The binder in this example covers a mixed surface on its target, a YfiR family protein from Curvibacter. Greasy and aromatic residues form the middle, an acidic residue lies on one side, and basic and polar residues lie on another. A good partner has to satisfy all of these at once.

Target sequence: MPGLPTWAWFRSMLTRLRFKTWPSAIVAMAVLAGAQPAPAQGISEAAAIAPGSQGAPGSRSLALPDLLLGILYYTRWPQHPGALRLCLSDSEADSAALARELDAQGAQAVPPVSTAVLSLRIDRADSLLDCQAIYFGAMPVRGLQPLLLRLNRHPILTLGQGDDFCSYGGKFCLLQAPQGWQIKANLDAITYSGLRINARLLQLTVRPSGSRP

The starting binder is a 93-residue minibinder made of three helices.

Starting design: MKKKRKVLNRKIRKTYKSILKSIKRARKRIKKLPKEKRKEFKKRADELEENAKRTFELFKKYAKNEEDLDKFEDKMNELGWALYKLMKEAKSQ

Structure prediction before any mutation:
């Protein structure tokens, strides 16, 4: 699986064009429309431009705020919102500190991310429909199932700690292990909600104990 | 059709300009680093900017629909994430 550096891909493309040229006299004017490649082929080539290897996740584990922002960076909402609202539980001790870090770092995101600390209960579900994402933390998941069911058809990215968070209808379940956070994705729930996840994030969410899904 | 293309191009340019603004902020932070660290971080910023520019030029020329805009946004978001990490690393120096 050799990564194709963007320069190597681009130069390979230019080499093919140079080989097929022709005297520049094939009259560049006849190809003034310039884009001889069909538009679909040009977009396919642009989509193949990889981010630089320096942009790949580091070998070290991410802190939780960075992990949450990274997941949000790699998620697309069908409404294309101009800002992302990440809602946190008012019943989790760490939510205030997490909110401060996320607000400080998320203001620079594109689109920007801000937080709200709310009551994550089924009797407050209507107030949660304004969230683009909800982080449930380590809340006991069994009591969350009615709320997760209510939310799962909406394009709201639900995340929580523990393997069983996905089993009860959560979309991303986060496991803290000695080597850092491990991520599982409930692809059926994600797809059902209309959310789209960048394939590069999905590669990072493979099962931690198996070499193959 | 031409109006949809004009809206598409406008969104592509807006997103690209946001990435360039983020790169500019990262470069300002890099100039504050100890001299021996600047070269590595500058090289990483240069690569991200070149990737952004090449991606923008191709999508500006060839994008024609919402699916293409989605692909462009995915690429810019990946670069945004890479810039976020670069900036955090620079700040921790």
């Amino acid at each position: 699986m050799p990564g194709l550096p963007t320069w190597a891909w681009f130069r390979s493309m230019l080499t093919r064009l140079r080989f097929k040229t022709w005297p520049s006299a094939i009259v560049a004017m006849a190809v003034l429309a310039g884009a001889q490649p069909a538009p679909a082929q040009g977009i396919s080539e642009a989509a193949a431009i990889a981010p630089g290897s320096q942009g790949a996740p580091g070998s070290r584990s991410l802190a939780l705020p960075d992990l949450l922002l990274g997941i949000l960076y790699y998620t697309r909402w069908p409404q294309h919102p101009g800002a992302l609202r990440l809602c946190l539980s008012d019943s989790e001790a760490d939510s205030a500190a997490l909110a401060r870090e996320l607000d400080a770092q998320g203001a620079q995101a594109v689109p920007p991310v801000s937080t709200a600390v709310l009551s994550l209960r089924i009797d407050r579900a209507d107030s949660l429909l304004d969230c683009q994402a909800i982080y449930f933390g380590a809340m006991p998941v069994r009591g969350l199932q009615p709320l997760l069911l209510r939310l799962n058809r909406h394009p709201i990215l639900t995340l929580g700690q523990g393997d069983d968070f996905c089993s009860y209808g959560g979309k991303f379940c986060l496991l803290q292990a000695p080597q850092g956070w491990q991520i599982k994705a409930n692809l059926d729930a994600i797809t059902y909600s209309g959310l789209r996840i960048n394939a590069r994030l999905l590669q990072l969410t493979v099962r931690p104990s198996g070499s193959r899904p | 059709m031409k109006k949809k293309r004009k809206v598409l191009n406008r969104k592509i340019r807006k997103t690209y300009k946001s990435i360039l603004k983020s790169i500019k902020r990262a470069r300002k932070r890099i100039k504050k680093l100890p001299k021996e660290k600047r070269k590595e971080f500058k090289k990483r910023a240069d690569e991200l900017e070149e990737n952004a520019k090449r991606t923008f030029e191709l999508f500006k020329k060839y994008a024609k629909n919402e699916e293409d805009l989605d692909k462009f946004e995915d690429k810019m978001n990946e670069l945004g994430w890479a810039l976020y990490k670069l900036m955090k690393e620079a700040k921790s120096q």

On the target, L62, L69, G70, Y73 and Y74 make up the greasy, aromatic middle. D66 supplies negative charge, R76 and R196 supply positive charge, and H80, Q108 and N198 add polar character. Helix 3 of the binder does most of the work: W81 packs into the middle, Y84 and K88 reach the target's D66, and D70 and D74 pair with its R76. Helices 1 and 2 add smaller contacts, such as S18 on V110 and R54 on I49. Structures and binding effects alike are computed, by scoring interfaces that a model generated, and none has been measured.

The first variant carries S18I on helix 1 and R54F on helix 2. It is predicted to bind much more weakly, so the starting design remains the best design so far. In that design S18 packs on the target's V110 and R54 on its I49. The model settles on no reliable placement for the variant, so there are no new contacts to compare. Both replacements are greasy and would face greasy neighbours, so the old contacts don't explain the loss.

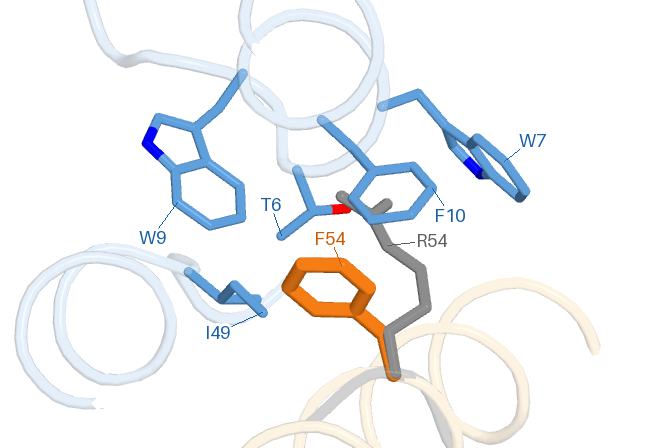
R54F laid onto the earlier design's pose, with the old side chain in gray, the new one in orange and target residues including W7, W9 and I49 in blue. Throughout, dashed lines are the polar contacts of just the one model drawn; only those that persist from model to model count as bonds in the text.

The next variant makes a single replacement on helix 3, Y84F. It is predicted to impair binding, plainly but not drastically, and is set aside. Y84 packs on the target's D66, L69, Y73 and Q105 and hydrogen-bonds to D66. F84 keeps all of that packing and loses the hydrogen bond. Phenylalanine has the ring but no hydroxyl, which probably accounts for the loss, even though the binder's E66 picks up a hydrogen bond to H80.

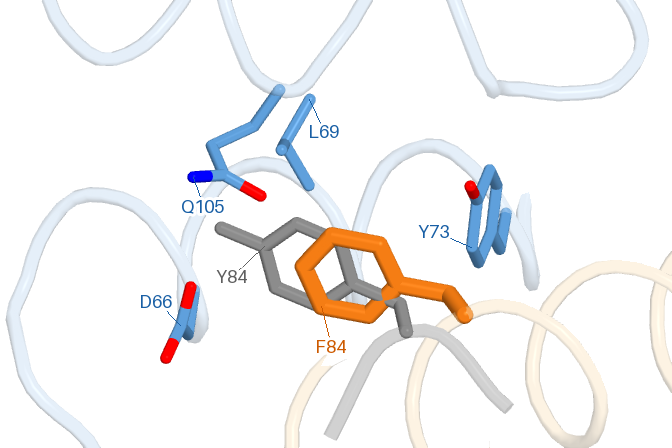
Y84F beside the target's D66, L69, Y73 and Q105.

K71W, also on helix 3, comes next. Binding is predicted to be far weaker, and K71 stays. This lysine only grazes the target's I43, so little contact was at stake. The variant's pose is too uncertain to read, but tryptophan's bulk may be hard to fit here.

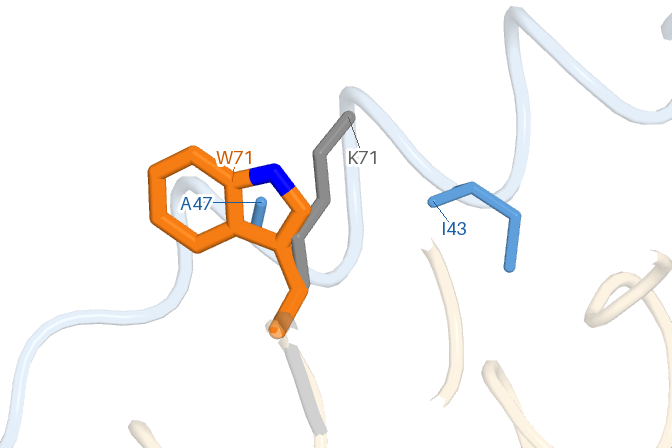
K71W laid onto the earlier design's pose, near the target's I43 and A47.

Another variant pairs E36D on helix 2 with E78M on helix 3. It is predicted to bind far more tightly and becomes the best design so far, with both replacements carried forward. Position 36 has no steady target contact before or after. E78 packs on the target's P51, Y74 and R200 and hydrogen-bonds to N198, whereas M78 packs on Y74 and N198. Greasy methionine may suit the ring of Y74 better than a charged side chain does. The binder also shifts: R25 now packs on Q108, K11 and E66 gain hydrogen bonds at H80, and a few helix 2 contacts disappear. The gain therefore belongs to the pair, not to E78M alone.

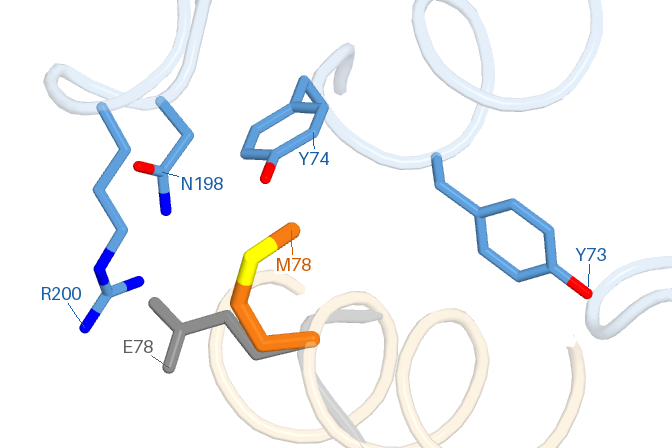
E78M in the new pose, with the old binder laid over it, near the target's Y73, Y74, N198 and R200.

E40F and N51V then go into helix 2 together. The predicted loss is large, and neither is kept. Neither E40 nor N51 holds a steady contact with the target, and the variant's own interface can't be modelled with confidence. The contacts leave this result unexplained.

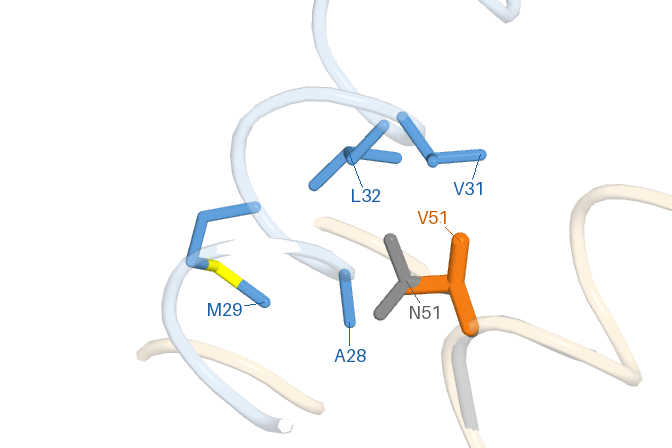
N51V laid onto the earlier design's pose, near the target's A28, M29, V31 and L32.

Two more helix 2 positions change in the following variant, F41E and R44Y. It is predicted to impair binding severely, and the best design so far stands. Neither original residue touches the target steadily, and no dependable pose emerges. One possibility is that a charge in place of the greasy F41 disturbs the binder itself, but the contacts can't show this.

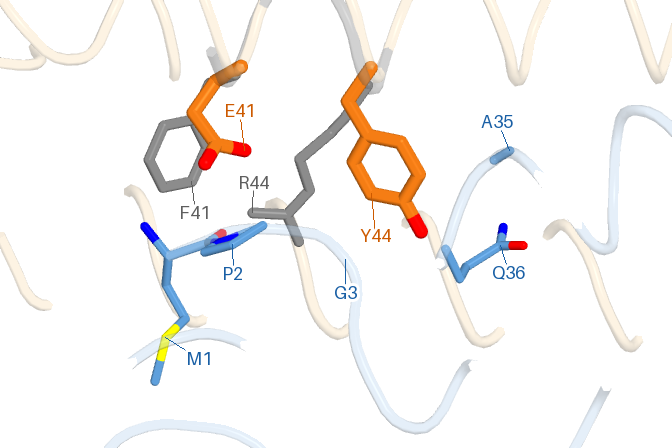
R44Y and F41E laid onto the earlier design's pose, near the target's M1, P2, G3, A35 and Q36.

R44W is next combined with D74T on helix 3. This variant too is predicted to bind far more weakly, and it is dropped. R44 again has no steady target contact, but D74 forms a salt bridge with the target's R76 and hydrogen-bonds to N198. Threonine carries no charge to pair with R76, a likely part of the problem, though R44W may contribute as well.

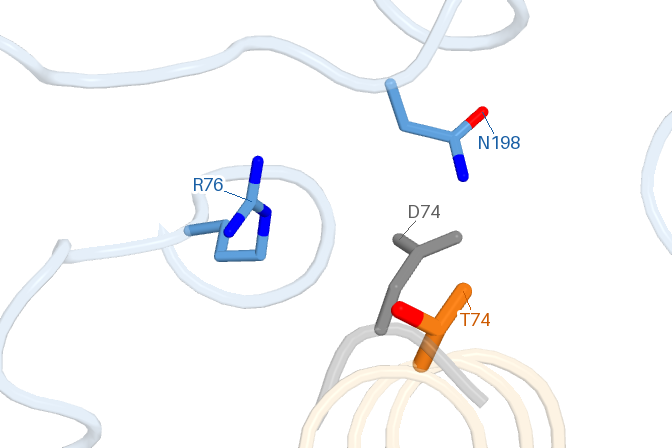
D74T near the target's R76 and N198.

On the same helix, D70F and E73A are made together. A large predicted loss follows, and both original residues stay. D70 forms salt bridges with the target's R76 and R196, while E73 packs on H80 and hydrogen-bonds to it. The replacements remove two negative charges facing a basic and polar stretch, which probably hurts, but this variant can't divide the blame between them.

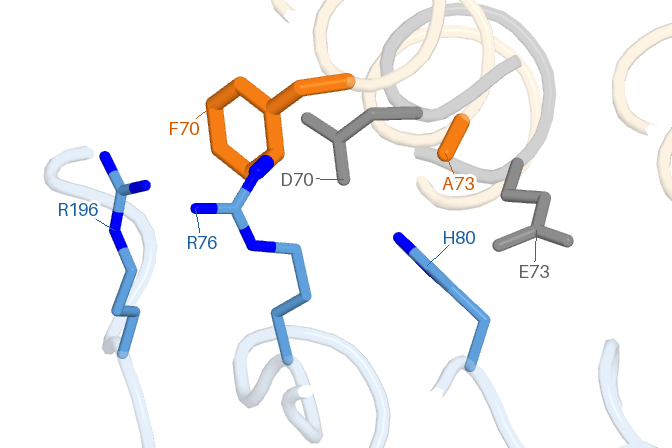
D70F and E73A near the target's R76, H80 and R196.

Helix 1 returns with S18A, joined by E47K on helix 2. The pair is predicted to improve binding, a plain gain, and both replacements join the best design so far. A18 packs on the target's V110 just as S18 did, and position 47 has no steady contact in either form. Alanine is small and nonpolar, which may suit V110, but the pose also shifts and the gain can't be assigned to either replacement.

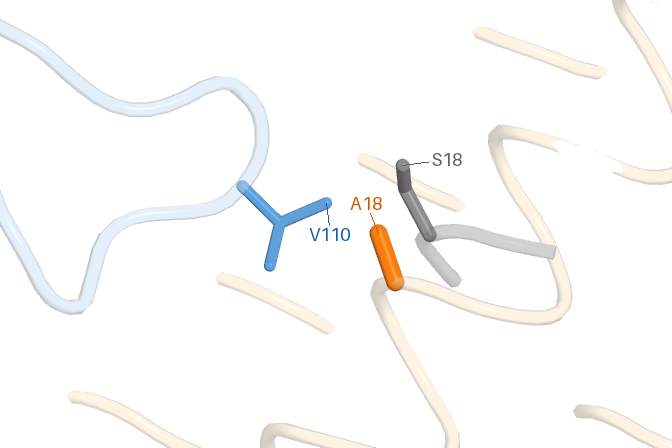
S18A beside the target's V110.

The next variant joins R25K on helix 1 to M78E, which restores the original glutamate on helix 3. It is predicted to bind much more weakly, so R25 and M78 remain. R25 packs on the target's Q108 and hydrogen-bonds to both its side chain and its backbone; K25 merely brushes A107. E78 actually gains polar contacts, including a salt bridge with R200, alongside packing on P51 and Y74. Elsewhere, E67 loses its salt bridge with R196 and D74 its hydrogen bond to N198. Extra polar contacts at position 78 evidently don't make up for the rest, though the two replacements can't be separated.

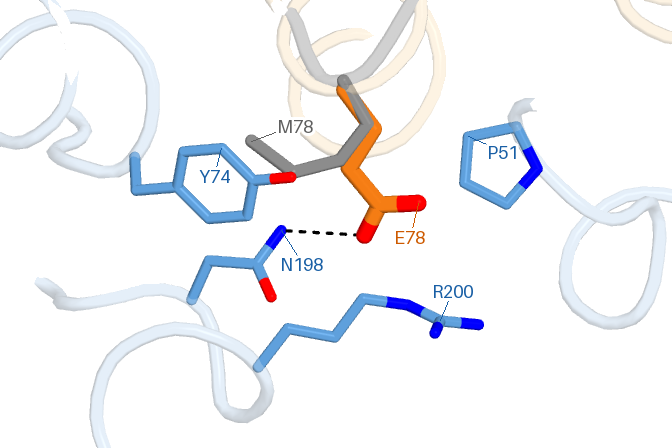
M78E in the new pose, with the old binder laid over it, near the target's P51, Y74, N198 and R200.

Position 84 is tried again, this time as Y84V. Binding is predicted to be far weaker, a larger loss than Y84F brings, and tyrosine stays. Y84 still packs on D66, L69, Y73 and Q105 and hydrogen-bonds to D66. Valine has neither ring nor hydroxyl, so it probably gives up much of the packing as well as the hydrogen bond, though its pose is not reliable enough to confirm this.

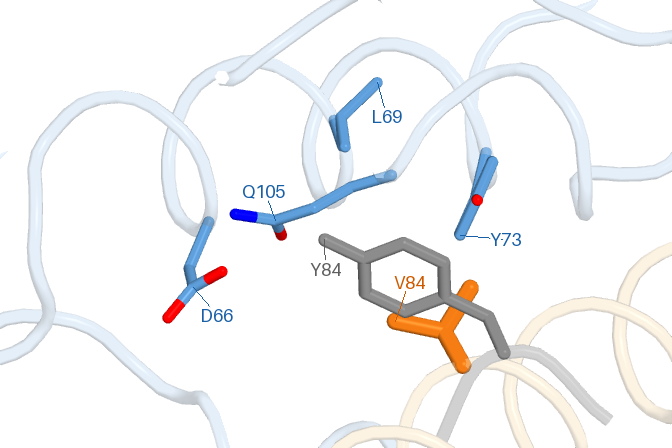
Y84V near the target's D66, L69, Y73 and Q105.

Two tyrosines come in together as R25Y on helix 1 and E66Y on helix 3. The result is a large predicted loss, and neither is adopted. Y25 still packs on the target's Q108 but loses R25's hydrogen bonds there. Y66 scarcely meets H80, where E66 had a hydrogen bond. Lost polar contacts at both sites are a reasonable explanation, with no way to weigh one against the other.

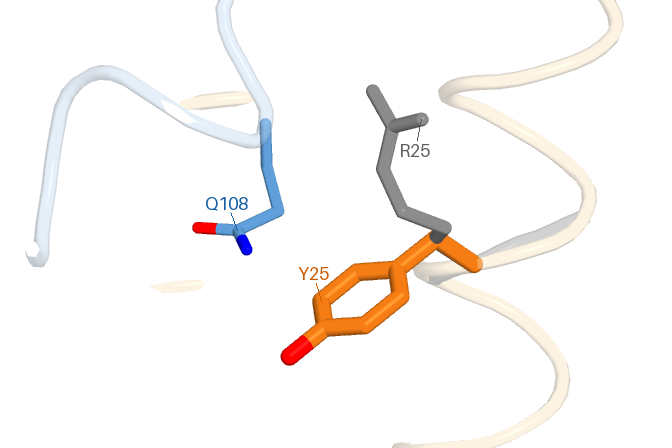
R25Y in the new pose, with the old binder laid over it, near the target's Q108.

K11M on helix 1 is then paired with D74Y on helix 3. Binding is predicted to suffer badly, and the best design so far is unchanged. K11 packs on the target's H80, while D74 has its salt bridge with R76 and its hydrogen bond to N198. Tyrosine, like threonine before it, lacks the negative charge that R76 favors. Both variants at position 74 carry a second replacement, however, so the inference stays tentative.

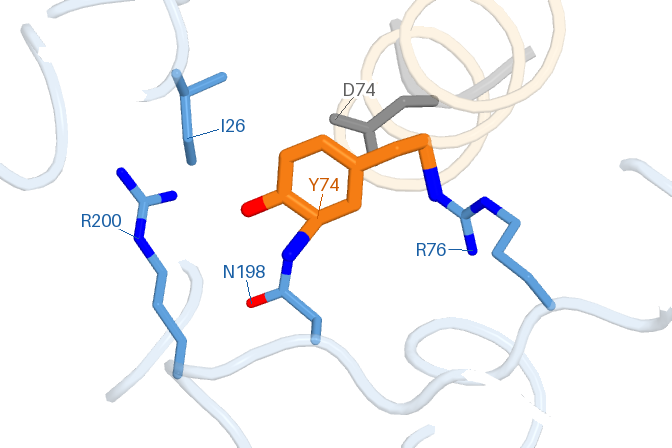
D74Y near the target's I26, R76, N198 and R200.

Y84R tests a positive charge near the target's acidic D66. It is predicted to bind far more weakly, and Y84 is retained. Opposite charges might seem promising here, but arginine lacks the aromatic ring that packs against L69 and Y73. With no trustworthy pose, the likeliest reading is that charge can't replace the ring.

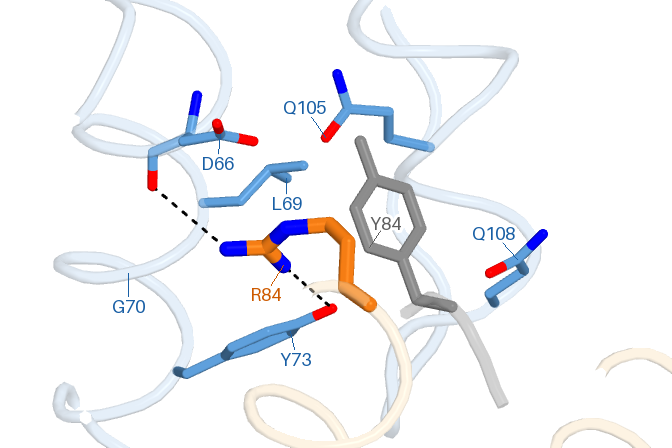
Y84R near the target's D66, L69, G70, Y73, Q105 and Q108.

L69S is a single replacement on helix 3. A large predicted loss results, and the leucine stays. The binder's L69 packs on the target's H80. Serine is smaller and polar, so it probably can't supply the same greasy contact, although the variant's pose remains unresolved.

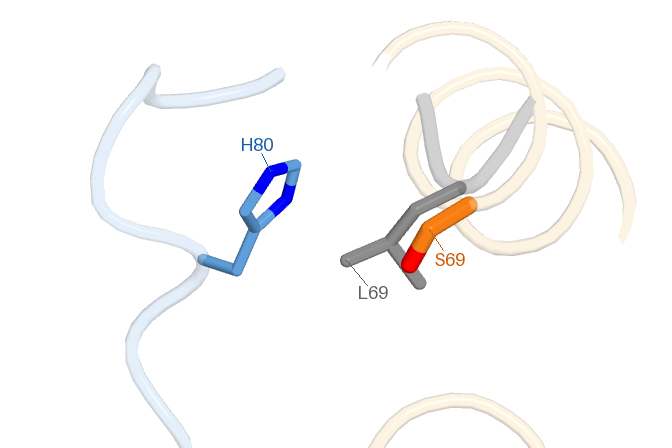
L69S laid onto the earlier design's pose, near the target's H80.

Near the end of helix 3, K85L is made alone. It is predicted to bind more tightly, a plain improvement, and becomes part of the best design so far. K85 has no steady target contact, and L85 only lightly meets the target's G55 and R60. As the pose shifts, the binder's W81 gains packing on P57 and a hydrogen bond to the backbone of G55. A nonpolar side chain seems to suit this edge better than a charged one, perhaps largely through what happens at W81.

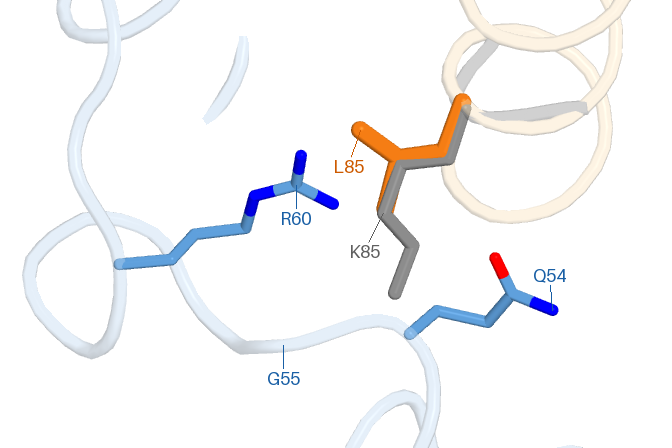
K85L in the new pose, with the old binder laid over it, near the target's Q54, G55 and R60.

D70Q changes position 70 by itself. The predicted loss is again large, and aspartate stays. D70 packs on the target's R76 and R196 and forms salt bridges with both. Glutamine is polar but neutral, so losing the charge is the probable cause, even though the new interface isn't confidently placed.

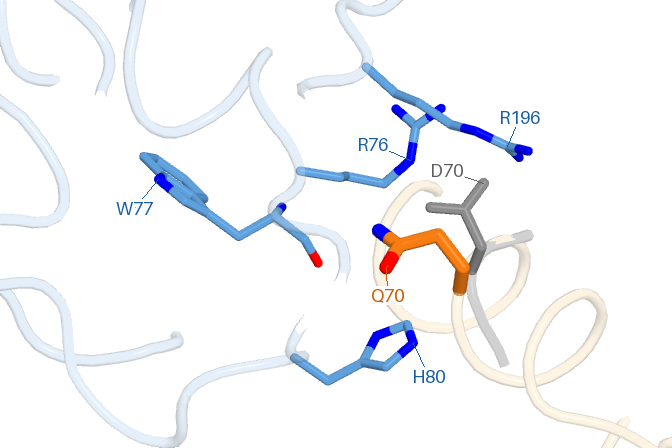
D70Q laid onto the earlier design's pose, near the target's R76, W77, H80 and R196.

The leucine at position 85 is then replaced in L85E. It is predicted to impair binding strongly, and L85 is kept. Glutamate could in principle attract the target's R60, yet it fares far worse than leucine. That fits a preference for a nonpolar side chain here, though no reliable pose shows what E85 does.

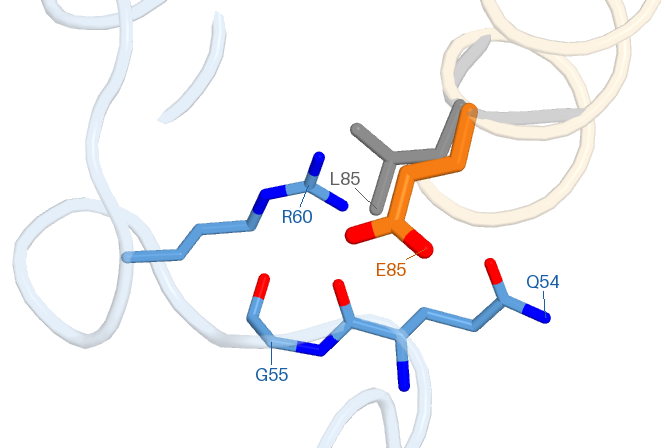
L85E laid onto the earlier design's pose, near the target's Q54, G55 and R60.

The best design overall carries E36D, E78M, S18A, E47K and K85L, and is predicted to bind far more tightly than the starting design.

Final design: MKKKRKVLNRKIRKTYKAILKSIKRARKRIKKLPKDKRKEFKKRADKLEENAKRTFELFKKYAKNEEDLDKFEDKMNMLGWALYLLMKEAKSQ

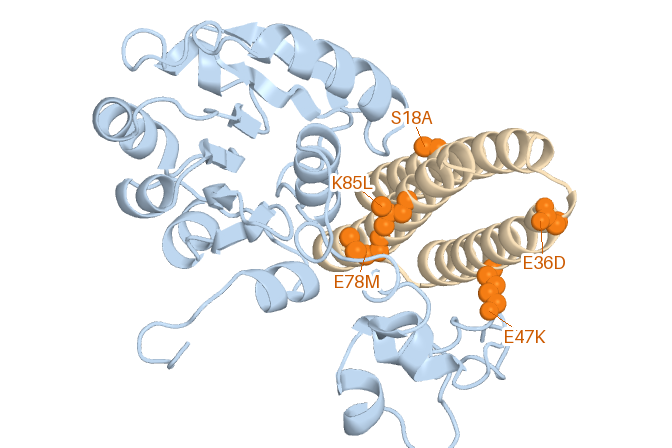
The whole final complex, with the target in pale blue, the binder in pale orange and the side chains that differ from the start as orange spheres.

The predictions favor a binder whose third helix carries the interface. At position 84 they favor tyrosine, whose ring packs on the target's L69 and Y73 while it hydrogen-bonds to D66; losing the hydroxyl costs something, and losing the ring costs more. At position 70 they favor a negative charge facing R76 and R196, as the neutral glutamine shows on its own. D74 probably plays a similar role at R76, but its variants always came with a second replacement.

Greasy side chains are favored at position 69, against H80, and at position 85, where leucine does better than either lysine or glutamate. Methionine looks better than glutamate at position 78, beside Y74, and a small alanine looks suitable at position 18, against V110, but both of these rest on paired replacements. The same caution applies to R25 at Q108 and to E66 and E73 at H80, whose polar contacts seem worth keeping. W81, in the greasy middle, and K88, which pairs with D66, have extensive or well-matched contacts but were never varied.

What to avoid, on these predictions, is neutralizing the acidic residues that face the target's arginines, trading the ring at position 84 for charge or a smaller side chain, and placing charge at position 85. Helix 2 touches the target less, yet several paired changes there come with large predicted losses, so few contacts don't make a position safe to change.